Student: What surface does this minibinder cover? Its target is a SiaC family regulatory phosphoprotein domain-containing protein from Bacteroidota, possibly just one domain of it.

Target: MENLYIAPTIRTPEIIFDYAKGELELIGRSIPEHAMQYYTPLFNWIDEYLTKPKANTTLNVKMEYFNTSSSKCVLEIIKKLKKLTENNHQLIVNWYYEEDDIDIKRTGEDFQVLTDFSFQFHGIDDLF

Starting binder: NEEEREEELRRRFFELAAPALKSKLNKLKKFFELREDDDEDEDDERRRFLFVFSVLFDEFLEDIDDIYEELLEEFEEEQ

Co-folded model of the target and the binder:
Amino acid sequence: MENLYIAPTIRTPEIIFDYAKGELELIGRSIPEHAMQYYTPLFNWIDEYLTKPKANTTLNVKMEYFNTSSSKCVLEIIKKLKKLTENNHQLIVNWYYEEDDIDIKRTGEDFQVLTDFSFQFHGIDDLF
Amino acid sequence: NEEEREEELRRRFFELAAPALKSKLNKLKKFFELREDDDEDEDDERRRFLFVFSVLFDEFLEDIDDIYEELLEEFEEEQ
């Protein structure tokens, strides 16, 4: 299975999905004009990944900002990956936030409730 | 007869739909239980609530569509 890499732009995050390591990363800002269109390749990659997943999967969410439509897409990514725990595979969701950015931290807390899954929170001083 | 069949379909729909609704309401209740009574901006709190509600509402509508499809399949199998 091939890795997925998408370079960042002013409006879209850097995407680094590494199959061999089972490590999936989203980094930066997400304000695409058409969020569903932007995230569809990520959804397709994850759907294929779930057919032959690694024993341990890590999702690293390092978002500086993301709009409402992107938020719903990220929730869908987490919901898809949560299926790993139904098939005796491990998932860790690492939620990164800048220490002085209460809004990103609170978004992660809301996402925990919405997905019914516990994240690992990492407060970083100079994340961006 | 058809009246008994229609009543059975309505009963089965309710039996599947009620747990789906309860699941979403429990998540909303958990959101409110985690809310702190602090100096948070009321406009920010309202925006967070509306977002959470919109996500749960969309998920409930998807559950309803799934229930409808399941019952339609069962109806066709009984033909």

Tutor: It covers a mostly helical face. The target's Leu75, Phe111 and Leu114 form a hydrophobic patch, bordered by charged residues such as Lys72, Lys79, Arg106 and Asp110. The binder has 79 residues and lies against it with two helices joined by a loop. Every structure and change in binding here is computed, and none is measured. Each variant is compared with the template, the best design so far.

Student: The binder's Glu59, in the second helix, only grazes the target's Lys79 and Leu114. What does p.Glu59Phe do?

Tutor: It gives a predicted gain and becomes the template. Phe59 rests against target Lys79, probably using the hydrocarbon part of that side chain. Elsewhere, binder Ser54 gains a hydrogen bond to target Lys72, and binder Glu62 a salt bridge to Lys79.

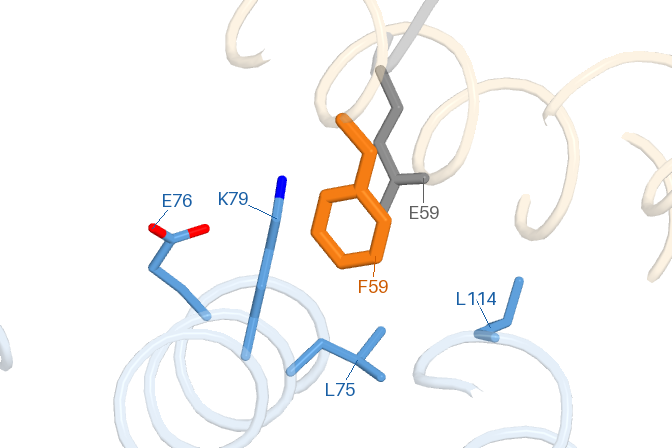
The mutation p.Glu59Phe, with the old side chain gray, the new one orange, and target Leu75, Glu76, Lys79 and Leu114 blue. Each close-up shows one of several predicted models, with close polar atoms joined by dashes; only those that persist from model to model count as bonds in the text.

Student: Glu62 pairs with that lysine but also sits near the target's negative Glu76. What about p.Glu62Arg?

Tutor: That comes out far behind in the prediction, with no reliable binding arrangement. Arginine might suit Glu76, but it presumably turns the attraction to Lys79 into repulsion.

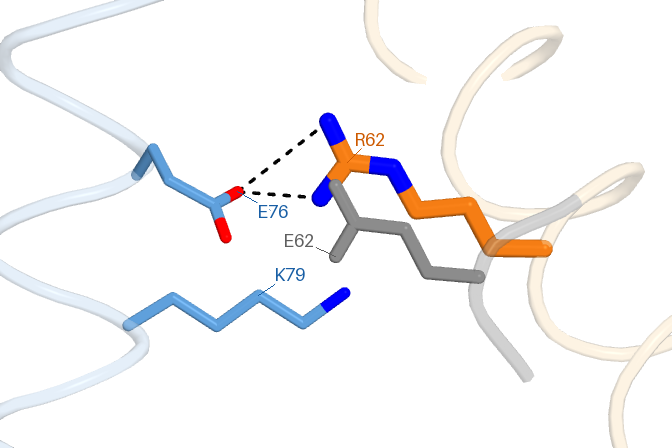
The mutation p.Glu62Arg beside target Glu76 and Lys79.

Student: In the first helix, binder Lys27 hydrogen-bonds to the backbone of target Leu114 and forms a salt bridge with target Asp116. How does p.Lys27Arg fare?

Tutor: It is superior by the score and is kept. Arg27 retains the backbone bond and lies against Asp116, although it approaches the target's positive Lys82. Binder Asp63 and Asp66 gain salt bridges to target Lys79 and Lys83, respectively, while some contacts with target Arg106 and Phe111 drop away. The benefit may therefore involve a shift across the whole interface.

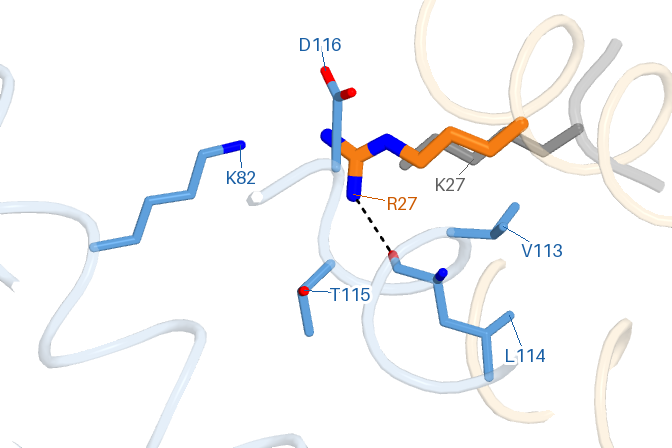
The mutation p.Lys27Arg among target Lys82, Val113, Leu114, Thr115 and Asp116.

Student: Suppose Asp63, now paired with target Lys79, takes p.Asp63Met?

Tutor: The predicted loss is large, and the binder cannot be placed with confidence. Methionine has no charge to offer the lysine, which suggests that the salt bridge matters.

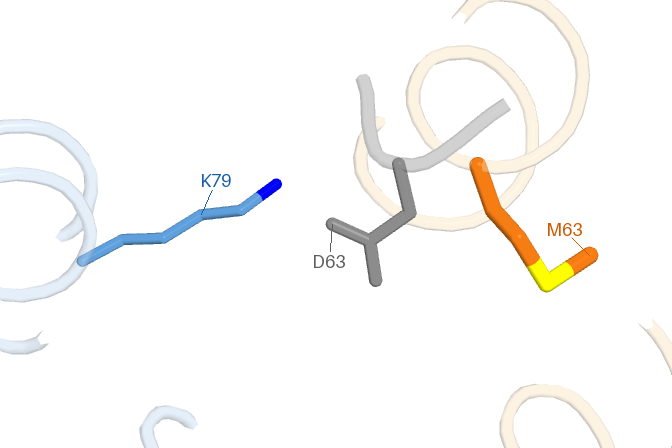
The mutation p.Asp63Met next to target Lys79.

Student: Binder Leu56 rests on target Leu114, and binder Glu62 still sits by target Glu76 and Lys79. What if p.Leu56Tyr and p.Glu62Gln come together?

Tutor: The pair is far inferior by the score. Tyr56 still touches Leu114, and Gln62 hydrogen-bonds to Glu76 and Lys79, but binder Arg27 loses its bond to the Leu114 backbone. Either the bulkier ring or the missing charge could be responsible, and this variant cannot separate them.

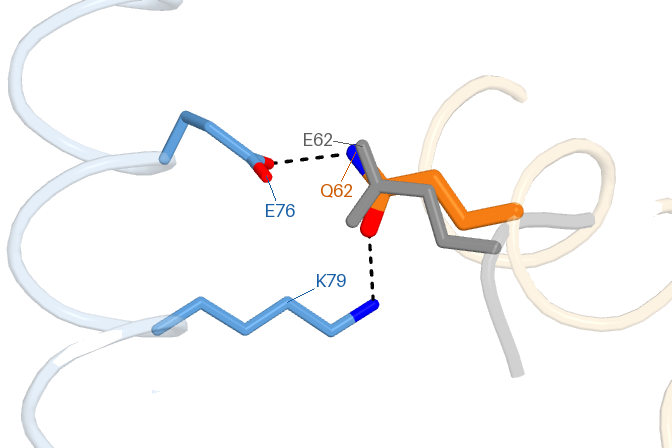
The mutation p.Glu62Gln with target Glu76 and Lys79.

Student: Binder Asp58 makes a salt bridge with target Lys72. What happens with p.Asp58Tyr?

Tutor: It falls far behind in the prediction. No dependable complex emerges, so the cause is uncertain: it could be the loss of charge, or a large ring that fits poorly there.

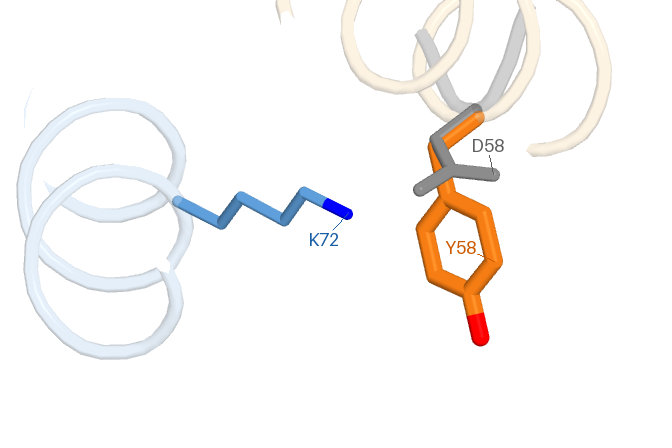
The mutation p.Asp58Tyr near target Lys72.

Student: Further along the second helix, Asp66 pairs with target Lys83. And p.Asp66Thr?

Tutor: That brings a predicted loss, though a smaller one. Thr66 makes no lasting contact with the target, probably because a short, neutral side chain cannot hold the lysine as aspartate does.

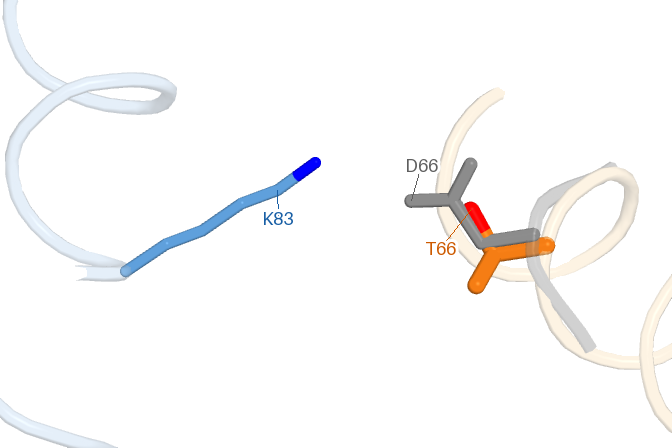
The mutation p.Asp66Thr alongside target Lys83.

Student: Arg35, in the binder's first helix, has no stable partner on the target. What does p.Arg35Lys change?

Tutor: The prediction is essentially level, so the template keeps arginine. Lysine finds no partner either, which fits a swap that preserves charge at a position not engaged in this template.

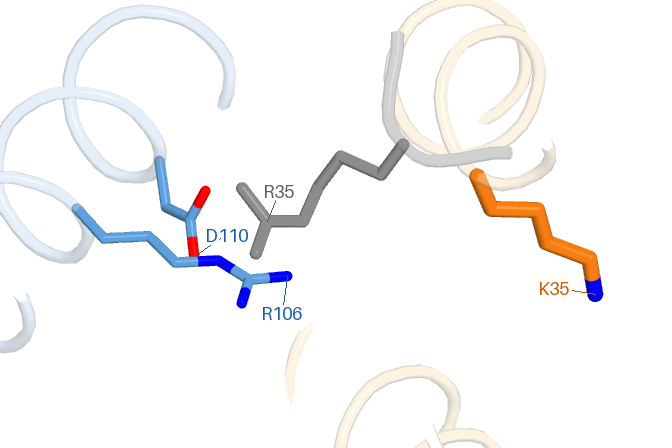
The mutation p.Arg35Lys with target Arg106 and Asp110.

Student: Binder Phe51 nestles against the target's Thr68, Ser71, Lys72 and Leu75. How about p.Phe51His?

Tutor: It is far inferior by the score, and the binder's placement becomes uncertain. Histidine is also a ring, but it is smaller and more polar, so it likely makes a poor substitute for phenylalanine's hydrophobic packing.

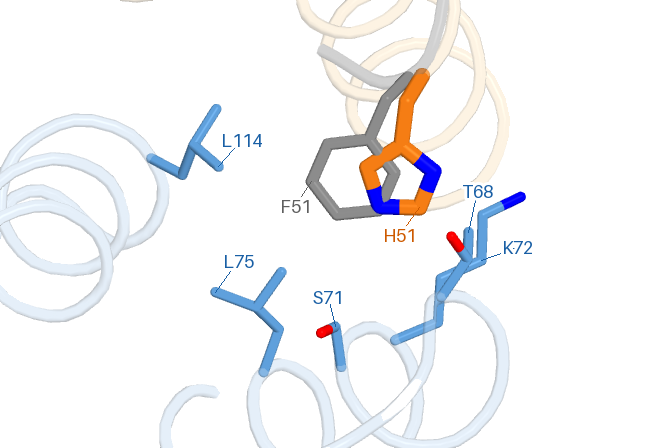
The p.Phe51His variant laid onto the earlier design's pose, with target Thr68, Ser71, Lys72, Leu75 and Leu114.

Student: Asp37 lies in the binder's loop, with no persistent target contact. What follows from p.Asp37Gly?

Tutor: It comes out ahead in the prediction and joins the template. Gly37 does not engage the target either, but binder Arg35 now hydrogen-bonds to the backbone of target Arg106 and pairs with target Glu109. Some packing on target Val113 and Leu114 is lost. Glycine allows backbone angles that other residues resist, which may let the end of the first helix settle differently.

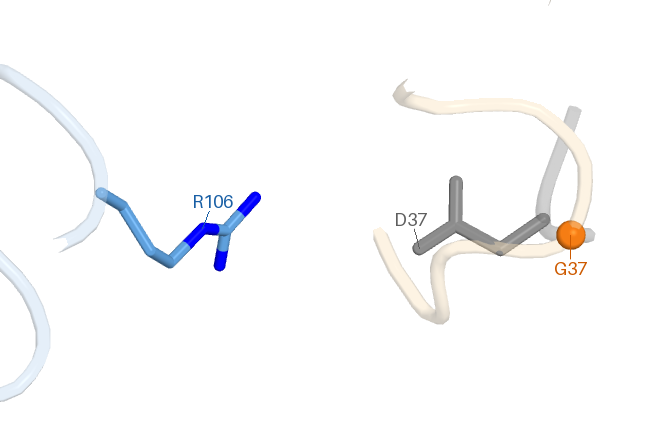
The mutation p.Asp37Gly shown with target Arg106.

Student: In that helix, Phe31 leans on target Asp110. What is the result of p.Phe31Pro?

Tutor: A large predicted loss, with no trustworthy bound structure. Proline removes the aromatic surface and lacks the backbone NH that a helix uses for hydrogen bonding, so it may disturb both packing and fold.

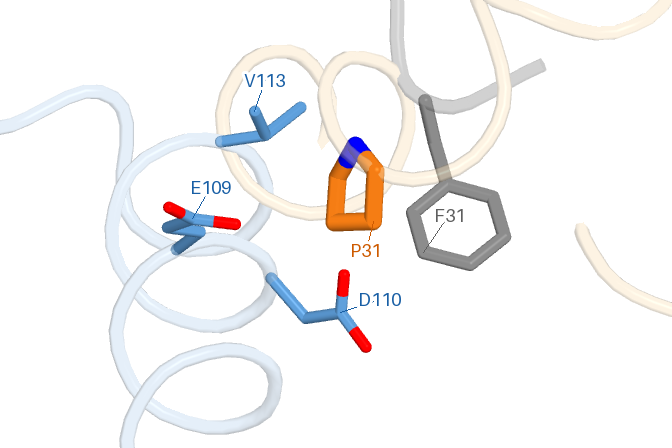
The p.Phe31Pro variant superimposed on the earlier design's pose, with target Glu109, Asp110 and Val113.

Student: The binder's loop residue Glu40 forms a salt bridge with target Arg106, and its Val52 contacts target Leu114. What about p.Glu40Leu with p.Val52Ala?

Tutor: Together they give a predicted gain, and both are carried forward. Leu40 has no regular target contact, and Ala52 only brushes Leu114. However, binder Phe31 now packs against Leu114, binder Arg35 against Arg106, and binder Phe59 against target Thr115, while binder Asp58 loses its bridge to target Lys72. A smaller residue at 52 might let its neighbors settle closer, but neither mutation can be credited alone.

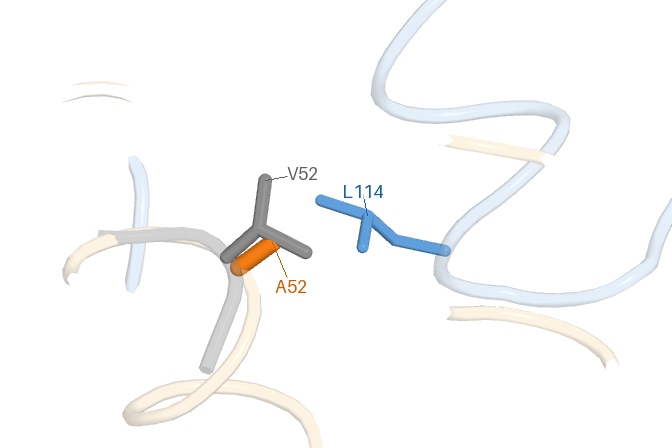
The mutation p.Val52Ala beside target Leu114.

Student: Binder Leu56 still sits on target Leu114. How does p.Leu56Phe do by itself?

Tutor: It lands far behind in the prediction. Phe56 still meets Leu114, but binder Phe51 loses its packing on target Lys72, as does binder Phe59 on target Thr115. Other contacts appear, so the size of the loss is not fully explained. Taken with the earlier variant containing Tyr56, it suggests that an aromatic ring is too bulky here.

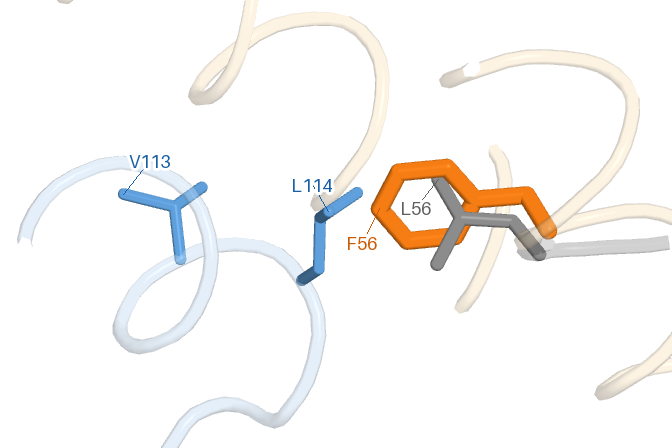
The mutation p.Leu56Phe near target Val113 and Leu114.

Student: Near the binder's C-terminus, Glu74 and Phe75 make no sustained contact with the target. What do p.Glu74Arg and p.Phe75Lys do together?

Tutor: They leave the prediction about unchanged and are not adopted. Neither new residue engages the target, so this end is probably too distant for its charge to matter much.

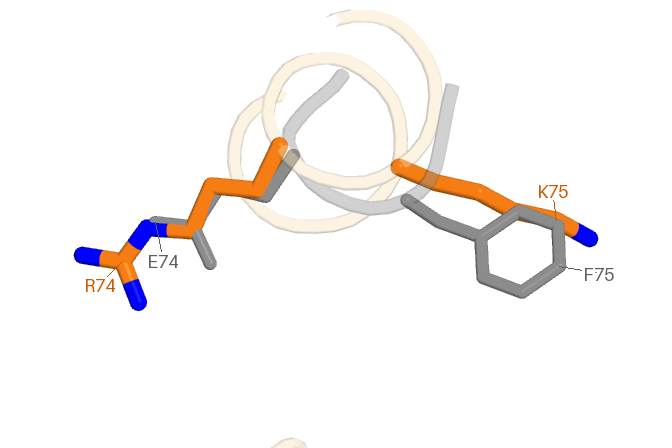
The mutations p.Glu74Arg and p.Phe75Lys, with no target residue close enough to draw.

Student: Binder Phe51 now touches target Phe111 as well as Thr68, Ser71, Lys72 and Leu75. What happens with p.Phe51Tyr?

Tutor: The variant is far inferior by the score and has no convincing docked position. Tyrosine adds only a hydroxyl, which may lack room or a hydrogen-bond partner. As with histidine, the site appears to reject a more polar ring.

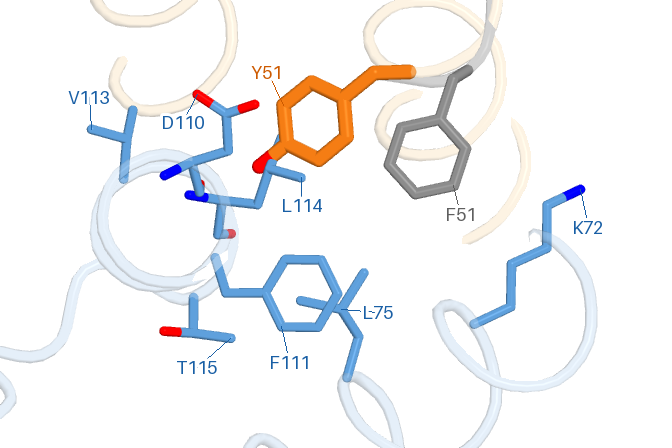
The p.Phe51Tyr variant overlaid on the earlier design's pose, with target residues including Lys72, Leu75, Phe111 and Leu114.

Student: Binder Arg35 now lies along target Arg106, bonds to its backbone, and forms salt bridges with target Glu109 and Asp110. What of p.Arg35Gln?

Tutor: It shows a predicted loss. Gln35 holds none of those contacts, and binder Leu34 loses touch with Glu109. The acidic pair probably needs a long, positive partner. The earlier lysine swap was neutral in a template where this position was not engaged, so a residue's importance can depend on the mutations around it.

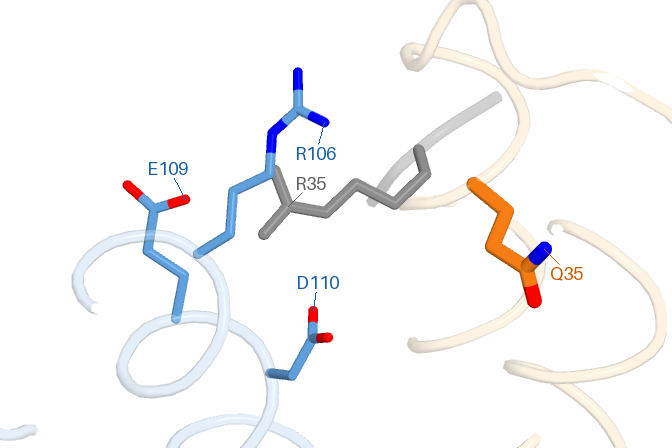
The mutation p.Arg35Gln among target Arg106, Glu109 and Asp110.

Student: Binder Phe59 lies against target Leu75, Lys79 and Thr115. How does p.Phe59Tyr compare?

Tutor: It comes out far behind in the prediction. Tyr59 keeps only the Lys79 contact, and binder Asp63 and Asp66 lose their salt bridges. Accommodating the hydroxyl may push this stretch of helix out of position.

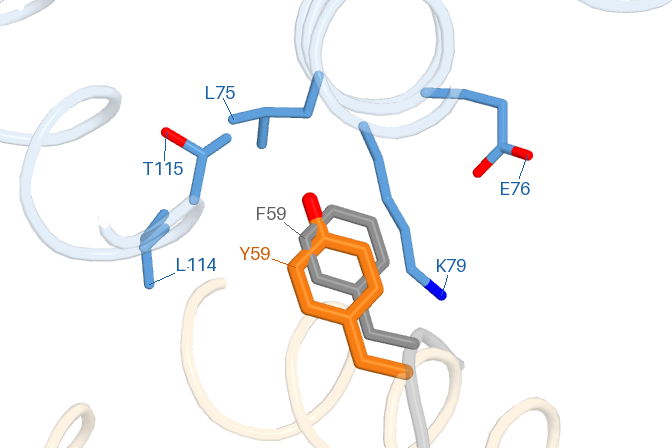
The mutation p.Phe59Tyr with target Leu75, Glu76, Lys79, Leu114 and Thr115.

Student: Binder Ser54 hydrogen-bonds to target Lys72. And p.Ser54Asp?

Tutor: It roughly ties with the template by the score, so serine stays. Asp54 forms a salt bridge with Lys72, but binder Val55 stops packing against that lysine. The two effects may cancel.

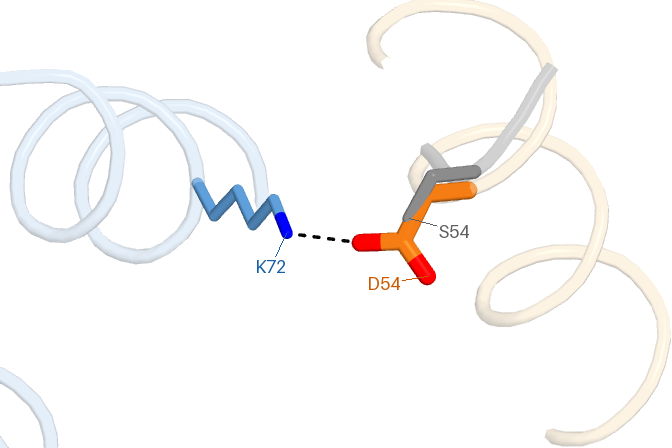
The mutation p.Ser54Asp next to target Lys72.

Student: Which design is best overall?

Tutor: The one carrying p.Lys27Arg, p.Asp37Gly, p.Glu40Leu, p.Val52Ala and p.Glu59Phe. It shows a large predicted gain over the start, and its interface is modelled with confidence.

Final binder: NEEEREEELRRRFFELAAPALKSKLNRLKKFFELREGDDLDEDDERRRFLFAFSVLFDFFLEDIDDIYEELLEEFEEEQ

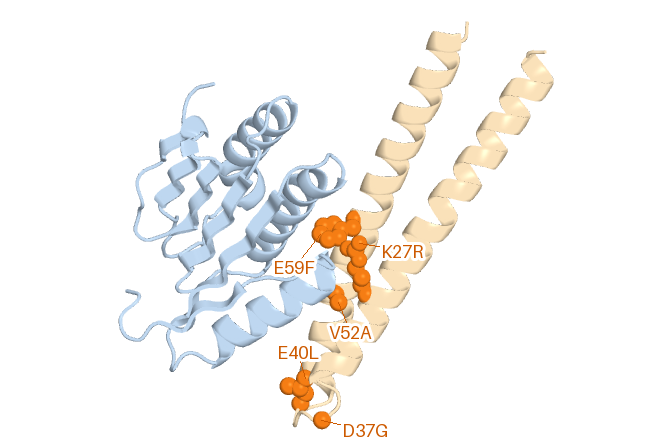
The whole final complex, with the target pale blue, the binder pale orange, and side chains that differ from the start as orange spheres.

Student: So what does this target want from a binder?

Tutor: The predictions favor a closely fitted hydrophobic center, with binder Phe51, Val55, Leu56 and Phe59 covering the patch around target Leu75 and Leu114. Beside it, they favor acidic side chains at binder positions 62, 63 and 66, facing target Lys79 and Lys83. On the first helix, they favor Phe31 for packing, Arg27 reaching the backbone of target Leu114, and Arg35 pairing with target Glu109 and Asp110, apparently helped by Gly37 in the binder's loop.

They argue against more polar rings at binder positions 51 and 59, aromatic bulk at 56, tyrosine at 58, proline at 31, and neutralizing or reversing the charges at 35, 62, 63 and 66 in the ways described. An extra salt bridge alone promises no predicted gain, since packing nearby can be lost as it forms.